# Mutating an antibody Fv against a DUF370 domain-containing protein

The antibody covered a surface of the DUF370 domain-containing protein made mostly of beta strands and their connecting loops, where isoleucines, valines and a tyrosine lay among charged side chains. All structures and effects described here came from computational prediction rather than measurement, so real binding may differ.

Target sequence: MQIVIIGEYEVSYDAAGEPALIIHHVVRGYDAAGFDAATAAELGALLAVRQKRIRELGSYRAVFGAGGDVTLYTATNQRAVYLTSEQAARLATLLTATS

Starting Fv: VH: EVQLVESGGGLVQPGGSLRLSCAASGFTDDEILMNWVRQAPGKGLEWVGEIFILQGRITTHYAESVKGRFTISRDDSKNSLYLQMNSLKTEDTAVYYCARDVVRFRFLRSTGTGDAPWGQGTTVTVSS VL: DIVMTQTPLSLSVTPGQPASISCKSSQSFELFYGSRSLNWVLQKPGQSPQRLIYEVSNLDSGVPDRFSGSGSGTDFTLKISRVEAEDVGVYYCMQRLDPPTFGQGTKLEIK

In silico complex, binder last:
Amino acid sequence: MQIVIIGEYEVSYDAAGEPALIIHHVVRGYDAAGFDAATAAELGALLAVRQKRIRELGSYRAVFGAGGDVTLYTATNQRAVYLTSEQAARLATLLTATS
Amino acid sequence: EVQLVESGGGLVQPGGSLRLSCAASGFTDDEILMNWVRQAPGKGLEWVGEIFILQGRITTHYAESVKGRFTISRDDSKNSLYLQMNSLKTEDTAVYYCARDVVRFRFLRSTGTGDAPWGQGTTVTVSS
Amino acid sequence: DIVMTQTPLSLSVTPGQPASISCKSSQSFELFYGSRSLNWVLQKPGQSPQRLIYEVSNLDSGVPDRFSGSGSGTDFTLKISRVEAEDVGVYYCMQRLDPPTFGQGTKLEIK
């Protein structure tokens, strides 16, 4: 299990976990998002490409900016996670790294 | 013992500016989460904004009522936090408190004592 | 913004009797995994606010065990099992989702 701080989030990744990826908001004190291993791998691949697009990832709608930022919206369109381009790149590294 | 002391309050005319200070002592944390909260005369508490500092990165957030007019910052010595208030309005009249909060990790351990003190407040009056 | 609604707004209690303060949010705290971002704050007469309870139910250091907090979703409660004279003041719930907001306050007085 890997744990890193990215912006306002404590991010944990464990491919054997359920969920495998947890994005926890340390300022607000809640889990903002969680994904199984397959969805986390897809997120990592999409972040690494750095192209403008919209994707359904688990129960979230992911909006990737042309500049490399990303926003995850809940099913009720609440902004659950926002990562700057730099933060999104750090998340991509975590999700695509071999350990 | 963690202590917070606010200062810099006073009387100012609408459209004016004022800078509040929050002096912090006794903190041992690597991470900092601090809030500004205000209380208008005879009214309840209102969150104004926050500053979060971790691993040298600074993030600030503000209530919509003050966004664009108020700025939270830290001095170079890391002993004080500031609330710069510009374009003041009569509805900004309040006692202003600084208050520490605990950063809530899910997996990592906090490095601090978990104290969440409030200062004694500093009064800002915006009046013609 | 999430609106926090407290009831009652004023409470007069005989010493030694229980008290209960309700705090309802306009949105469920269950929108995200495991959210418990609800605090209780007391402002005693002439004093600065002080945190009593964090993350719904955890007592702050030095807070007597006659205080308890509970709740989930939209409904949260602060209870005092036996009210004492030192408990007089205004109690606020505070949610720390986005953005943080306070309830209107509940003034506790001794009968």
């Amino acid at each position: 299990m890997q744990i890193v701080i990215i912006g306002e989030y404590e991010v944990s990744y464990d491919a054997a976990g359920e969920p495998a990826l947890i994005i926890h908001h340390v300022v607000r004190g809640y889990d903002a998002a969680g994904f199984d291993a397959a969805t986390a791998a897809e997120l990592g691949a999409l972040l690494a490409v750095r192209q403008k697009r919209i994707r359904e990832l688990g129960s979230y709608r992911a909006v990737f900016g042309a500049g490399g930022d990303v926003t995850l919206y809940t099913a009720t369109n609440q902004r659950a996670v926002y990562l700057t381009s730099e933060q999104a790149a750090r998340l991509a590294t975590l999700l695509t790294a071999t350990s | 013992e963690v202590q917070l002391v606010e200062s810099g309050g006073g009387l100012v005319q609408p459209g004016g500016s004022l800078r509040l200070s929050c002096a912090a002592s006794g903190f041992t944390d690597d991470e900092i989460l601090m809030n500004w909260v205000r209380q208008a005369p005879g009214k309840g508490l209102e969150w104004v904004g926050e500053i979060f500092i971790l691993q040298g990165r600074i993030t600030t957030h503000y209530a919509e009522s003050v966004k664009g007019r108020f700025t939270i910052s830290r001095d170079d010595s890391k002993n004080s936090l500031y609330l710069q208030m510009n374009s003041l309005k009569t509805e900004d009249t309040a006692v202003y408190y600084c208050a520490r909060d605990v950063v809530r990790f899910r997996f990592l351990r906090s490095t601090g004592t978990g104290d969440a003190p409030w200062g004694q407040g500093t009064t800002v009056t915006v009046s013609s | 913004d999430i609106v926090m609604t407290q009831t009652p707004l004023s409470l007069s209690v005989t010493p030694g009797q229980p008290a209960s303060i309700s705090c309802k949010s306009s949105q469920s705290f269950e929108l995200f995994y495991g959210s418990r971002s609800l605090n209780w704050v007391l402002q005693k007469p002439g004093q600065s606010p002080q945190r009593l309870i964090y993350e719904v139910s955890n007592l702050d250091s030095g807070v007597p065990d006659r205080f308890s907090g509970s709740g989930s979703g939209t409904d949260f409660t602060l209870k005092i099992s036996r009210v004492e004279a030192e408990d007089v003041g205004v109690y606020y719930c505070m949610q720390r989702l986005d953005p943080p907001t306070f309830g209107q306050g509940t003034k506790l007085e001794i009968k």

Antibody residues are labelled HC (heavy chain) or LC (light chain) and numbered sequentially along each chain. In the starting model, the third heavy-chain binding loop, CDR-H3, lay across the target's strands, while CDR-H2 sat by target Ile5, Glu8, Val26 and Val27. The light chain gathered around target Arg28, Tyr30 and Asp31. Each mutant was compared with the baseline, the best design up to that point, and its mutations were kept only if it became the new baseline.

1. Mutating HC phenylalanine 52 to glutamate left predicted affinity about the same. In CDR-H2, the ring had rested against target Glu8, Val26 and Val27. The glutamate still touched Val27 but put a negative charge near Glu8, which would normally be unfavorable. HC Leu54 picked up target Val26, perhaps offsetting the cost.

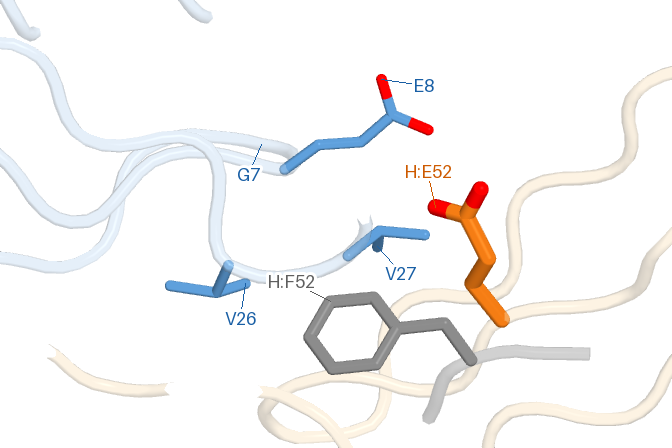
HC phenylalanine 52 to glutamate beside target Glu8, Val26 and Val27, with the old side chain gray, the new one orange and target residues blue. Here and below, any dashes link polar atoms that lie close in one sampled model; the discussion ignores those that don't recur across predictions.

2. HC phenylalanine 107 to histidine made little difference to predicted affinity. This CDR-H3 phenylalanine had spread over target Ile3, Glu10, Ser12 and Ile22, whereas histidine leaned on Met1 and Ile3. The backbone hydrogen bond to target Glu10 survived, suggesting that the main chain mattered more here than the ring's broad coverage.

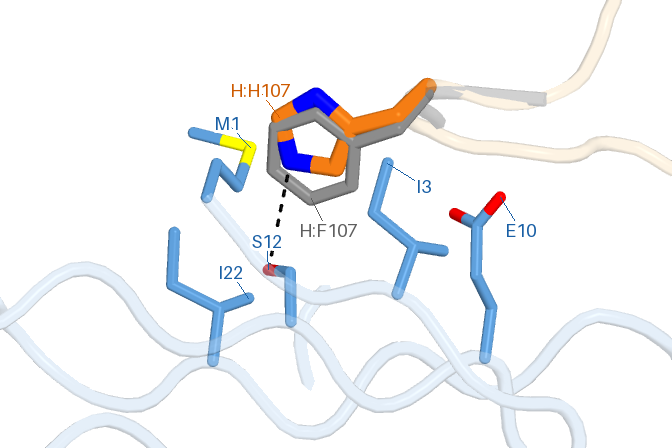
HC phenylalanine 107 to histidine, with target Met1, Ile3, Glu10, Ser12 and Ile22.

3. With HC phenylalanine 107 to leucine and LC tyrosine 33 to aspartate together, predicted affinity held roughly steady. The leucine retained target Ile3 and the backbone bond to Glu10. In CDR-L1, the tyrosine had touched target Asp31 and Gly34 and shared a main-chain hydrogen bond with Asp31, while the aspartate found no lasting partner. The contacts did not explain why these losses were tolerated.

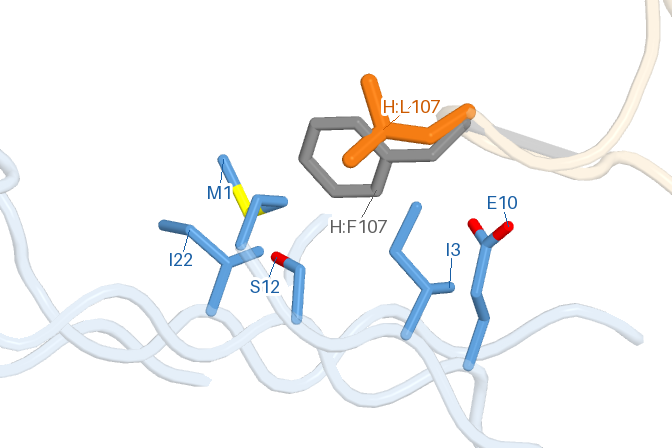
HC phenylalanine 107 to leucine, with target Met1, Ile3, Glu10, Ser12 and Ile22.

4. HC arginine 106 to glycine decreased predicted affinity. From CDR-H3, the arginine had lain against target His24 and formed a salt bridge with Asp31. Glycine preserved only the backbone bond to target Glu10, and neighboring HC Phe107 stopped packing against that residue. Losing the charge pair probably hurt, and glycine's flexibility may also have loosened the loop.

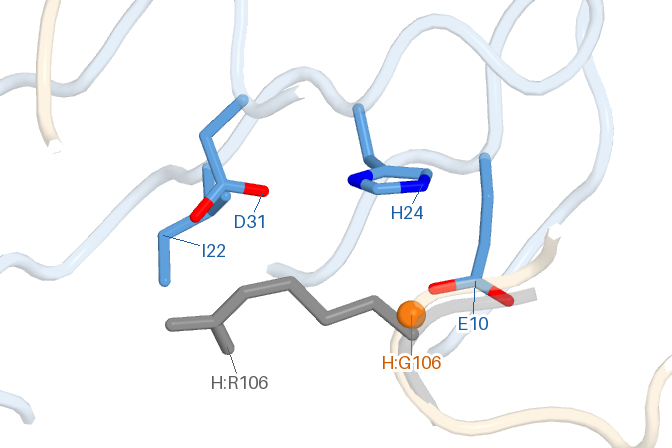
HC arginine 106 to glycine, with target Glu10, Ile22, His24 and Asp31.

5. Changing LC leucine 97 to isoleucine had no clear effect on predicted affinity. Either isomer at this CDR-L3 position touched target Tyr30 and bonded through its backbone to Arg28. Isoleucine added a backbone hydrogen bond to Tyr30, a reminder that an extra bond in a model need not bring a net gain.

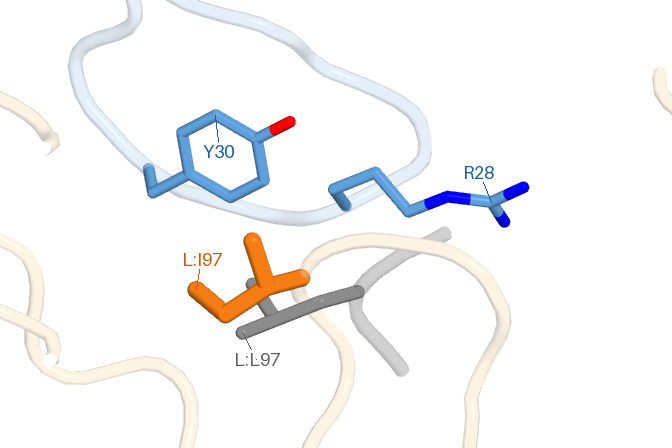
LC leucine 97 to isoleucine, with target Arg28 and Tyr30.

6. The mutant combining HC threonine 113 to aspartate with LC tyrosine 33 to asparagine roughly matched the baseline in predicted affinity. HC position 113 had no stable contact with the target before or after. The asparagine only grazed target Asp31, giving up the tyrosine's packing and main-chain bond, but LC Phe32 gained contact with Asp31 and may have compensated.

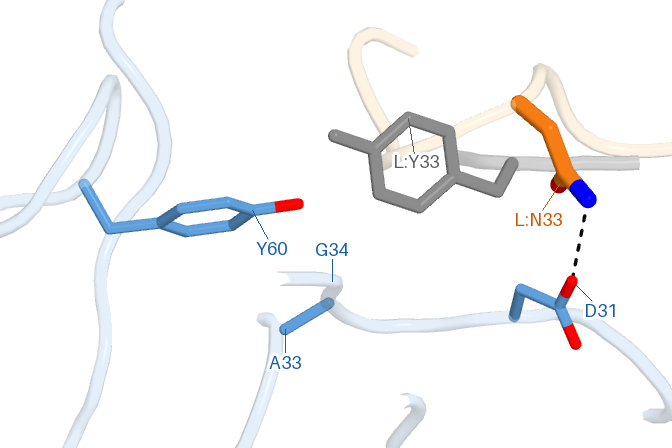
LC tyrosine 33 to asparagine, with target Asp31, Ala33, Gly34 and Tyr60.

7. LC tyrosine 33 to phenylalanine increased predicted affinity, and this mutant became the baseline. The residue gave up target Gly34 and the main-chain bond to Asp31, settling against Tyr30, Asp31 and Ala32. Without its hydroxyl, the ring may have suited this partly nonpolar patch better. Elsewhere, HC Arg104 gained a hydrogen bond to the backbone of target Val27 and contact with Arg28, which LC Pro100 no longer touched.

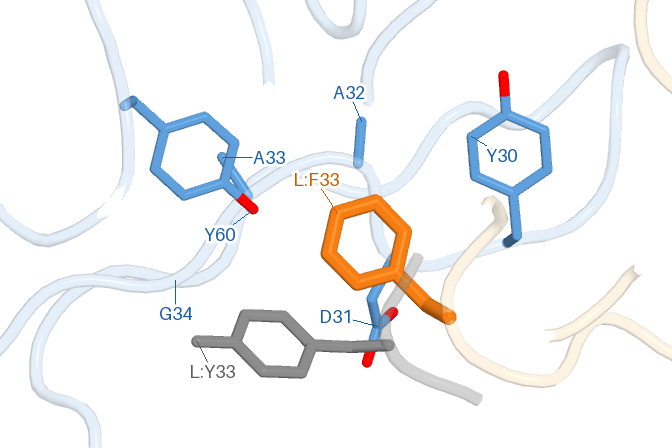
LC tyrosine 33 to phenylalanine, with target Tyr30, Asp31, Ala32 and Gly34.

8. After mutation of HC phenylalanine 107 to lysine, predicted affinity was essentially unchanged. Like histidine, lysine traded the ring's wider footprint for target Met1 and Ile3 while keeping the backbone bond to Glu10. Its long hydrocarbon stem could plausibly supply some nonpolar packing, and HC Leu108 also came to rest against target Glu10.

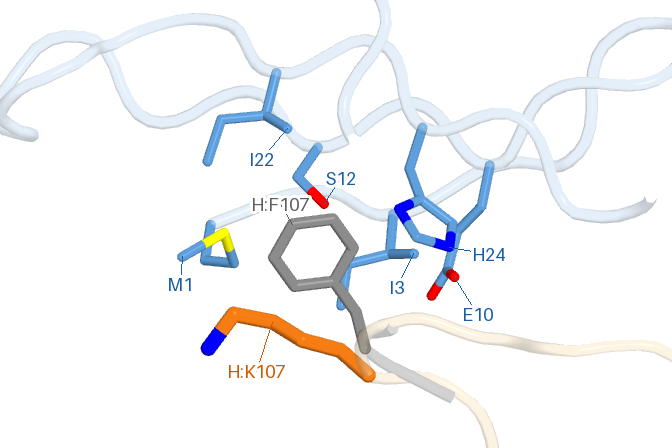
HC phenylalanine 107 to lysine, with target Met1, Ile3, Glu10, Ser12 and Ile22.

9. HC phenylalanine 105 to glutamine brought a decrease in predicted affinity. This CDR-H3 ring had spanned target Ile5, Glu10 and Val26, but glutamine reached only Glu10. A polar amide was probably a poor cover for the isoleucine and valine. HC Arg104 also lost its recently gained contacts with target Val27 and Arg28.

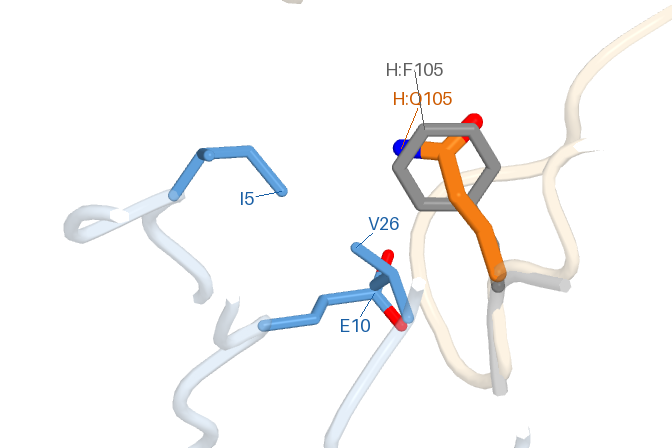
HC phenylalanine 105 to glutamine, with target Ile5, Glu10 and Val26.

10. When HC leucine 108 to valine was paired with LC serine 35 to isoleucine, predicted affinity decreased. The shorter valine in CDR-H3 kept its backbone bond to target Glu10 but no longer reached Ile3 or Ile5. In CDR-L1, isoleucine lost the serine's contact with target Tyr30, and LC Phe33 parted from target Ala32. Poorer packing on either chain could have been responsible.

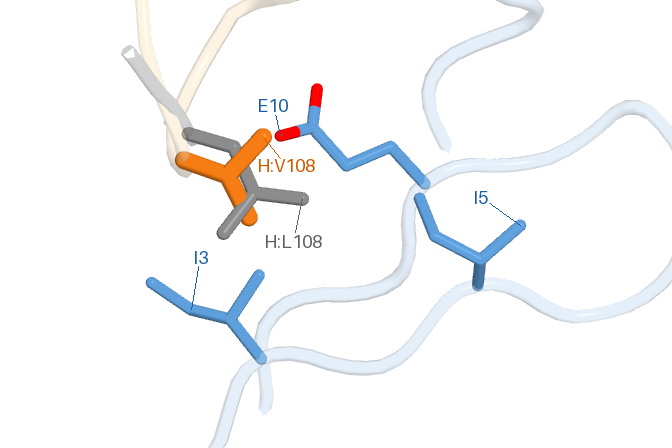
HC leucine 108 to valine, with target Ile3, Ile5 and Glu10.

11. Mutating HC glutamine 55 to phenylalanine decreased predicted affinity. Both side chains at this CDR-H2 position touched target Ile5, so the ring found no new partner. Meanwhile HC Thr59 lost target Glu8, and HC Arg104 lost target Val27 and Arg28, although LC Arg96 gained a bond to the Val27 backbone. The added bulk may have shifted the wider fit.

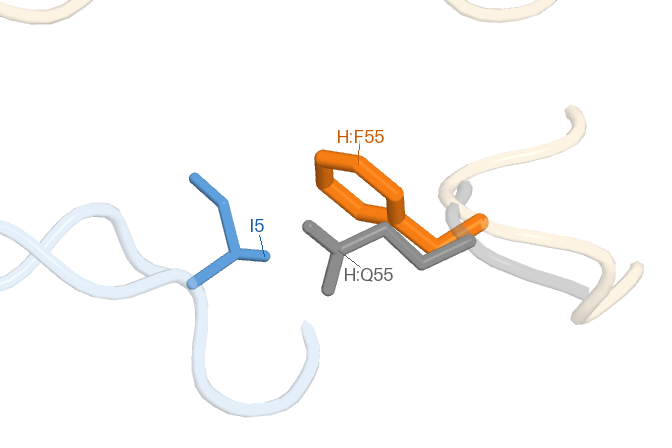
HC glutamine 55 to phenylalanine, with target Ile5.

12. HC arginine 104 to aspartate caused a large decrease in predicted affinity. This CDR-H3 residue had bonded through its backbone to target His24 and Val26, hydrogen-bonded to the Val27 backbone, and lain along Arg28 and Gly29. The mutant could not be placed reliably on the target, so its contacts were unknown. A short, acidic side chain presumably could not replace arginine's reach or its hydrogen-bond donors.

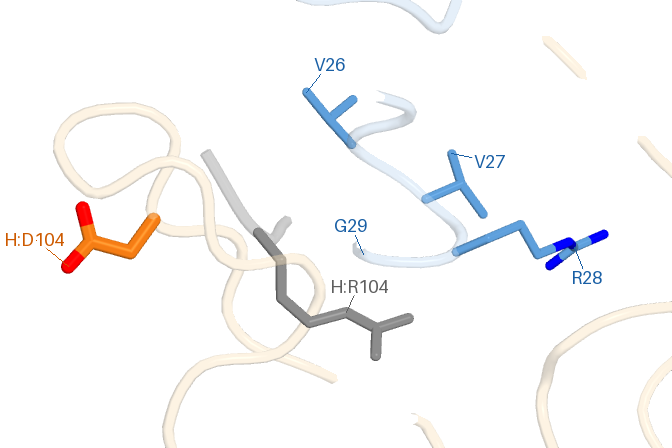
HC arginine 104 to aspartate, overlaid on the baseline's pose, with target Val26, Val27, Arg28 and Gly29.

13. Together, HC phenylalanine 105 to leucine and HC phenylalanine 107 to arginine decreased predicted affinity. The leucine held target Val26 but lost Ile5 and Glu10, and the arginine kept only Ile3 and the backbone bond to Glu10. Removing both rings may have thinned the packing of CDR-H3 too far, though neither mutation could be blamed alone.

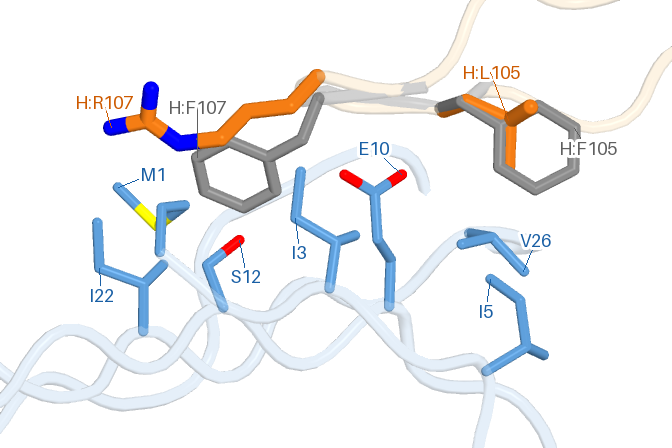
HC phenylalanine 105 to leucine and phenylalanine 107 to arginine, with target Ile3, Ile5, Glu10, Ile22 and Val26.

14. Combining HC phenylalanine 105 to leucine with LC arginine 96 to histidine increased predicted affinity, and both mutations entered the baseline. Here the leucine touched target Glu10 and Val26, losing only Ile5. In CDR-L3, the arginine had held a positive charge near target Arg28, whereas the mostly neutral histidine just brushed Val27 and Arg28. Relief of that repulsion was a plausible cause, but neither mutation was tested alone.

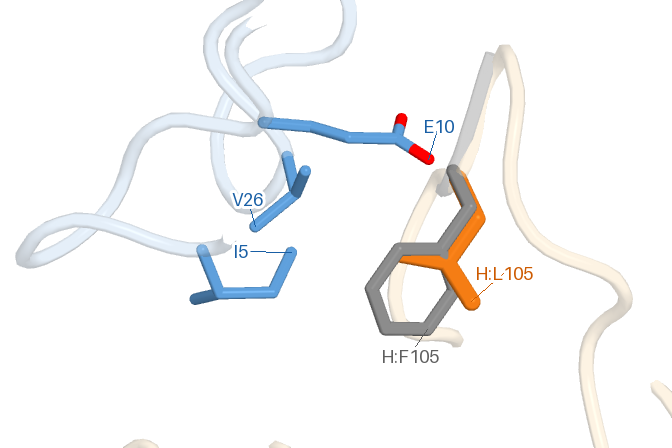
HC phenylalanine 105 to leucine, with target Ile5, Glu10 and Val26.

15. With HC threonine 59 to histidine and HC phenylalanine 107 to aspartate, predicted affinity decreased sharply. The histidine in CDR-H2 kept the threonine's contact with target Glu8 and added a hydrogen bond. The aspartate lost the ring's packing and the backbone bond to target Glu10, which every earlier replacement had preserved. Repulsion from Glu10 seemed the likelier cause, although the pairing left this unproven.

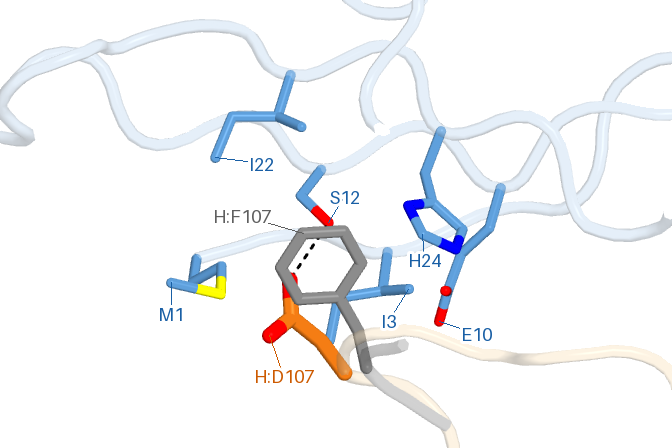
HC phenylalanine 107 to aspartate, with target Ile3, Glu10, Ser12 and Ile22.

16. HC phenylalanine 52 to leucine gave an increase in predicted affinity and was kept. Leucine stayed against target Glu8 and Val26 while releasing Val27. Elsewhere, LC Phe32 lost target Tyr30, and LC Phe33 lost target Asp31 and Tyr60, so the contacts did not account for the gain. A smaller nonpolar side chain may have fitted more easily, without the charge that glutamate had brought.

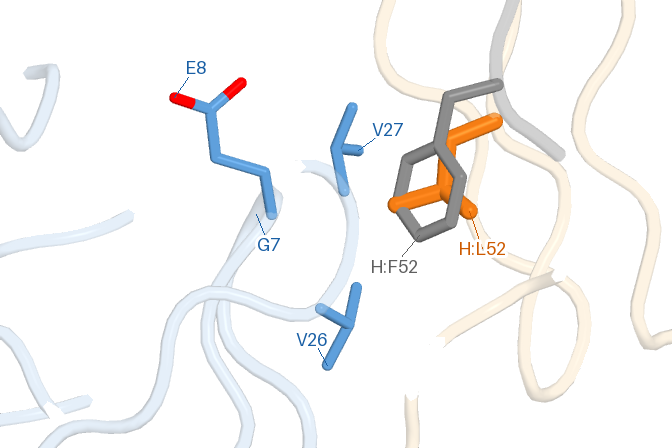
HC phenylalanine 52 to leucine, with target Gly7, Glu8, Val26 and Val27.

Mutant 16 was the best design overall, with a confidently modelled interface and a large increase in predicted affinity over the start. It carried LC tyrosine 33 to phenylalanine, LC arginine 96 to histidine, HC phenylalanine 105 to leucine and HC phenylalanine 52 to leucine.

Final Fv: VH: EVQLVESGGGLVQPGGSLRLSCAASGFTDDEILMNWVRQAPGKGLEWVGEILILQGRITTHYAESVKGRFTISRDDSKNSLYLQMNSLKTEDTAVYYCARDVVRLRFLRSTGTGDAPWGQGTTVTVSS VL: DIVMTQTPLSLSVTPGQPASISCKSSQSFELFFGSRSLNWVLQKPGQSPQRLIYEVSNLDSGVPDRFSGSGSGTDFTLKISRVEAEDVGVYYCMQHLDPPTFGQGTKLEIK

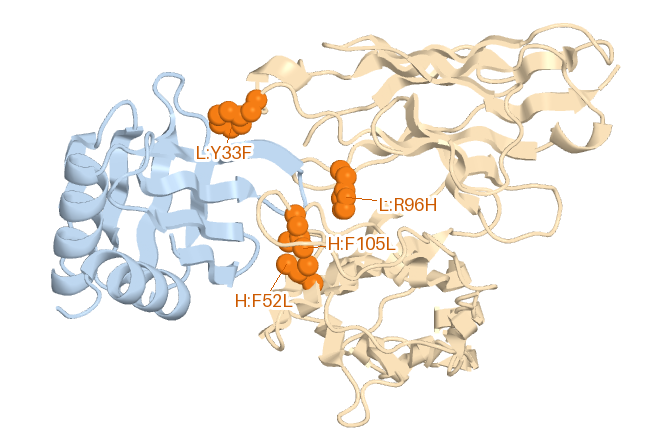
The final complex, with the target pale blue, the antibody pale orange and side chains that differ from the start as orange spheres.

Against this target, the predictions favored a CDR-H3 fastened by backbone hydrogen bonds to target Glu10, His24 and Val26. They favored arginine at HC 104, along the target's Val26 to Gly29 stretch, and at HC 106, opposite target Asp31. Nonpolar side chains suited HC 105 and apparently HC 108, where leucine was long enough to reach target Ile3 and Ile5. HC 107 accepted several side chains, all of which preserved its backbone bond.

Around that core, the predictions preferred leucine at HC 52 and phenylalanine at LC 33, which finished against target Tyr30, Ala32, Thr74 and Ala80. Histidine at LC 96 ended up hydrogen-bonded to target Arg28, though its support came from a paired mutation. The changes to avoid were removing either anchoring arginine, putting a polar amide at HC 105 and placing a bulky ring at HC 55. On the less certain evidence of paired mutations, the predictions also disfavored shortening HC 108, replacing the rings at HC 105 and 107 together, and setting an acid at HC 107 beside target Glu10.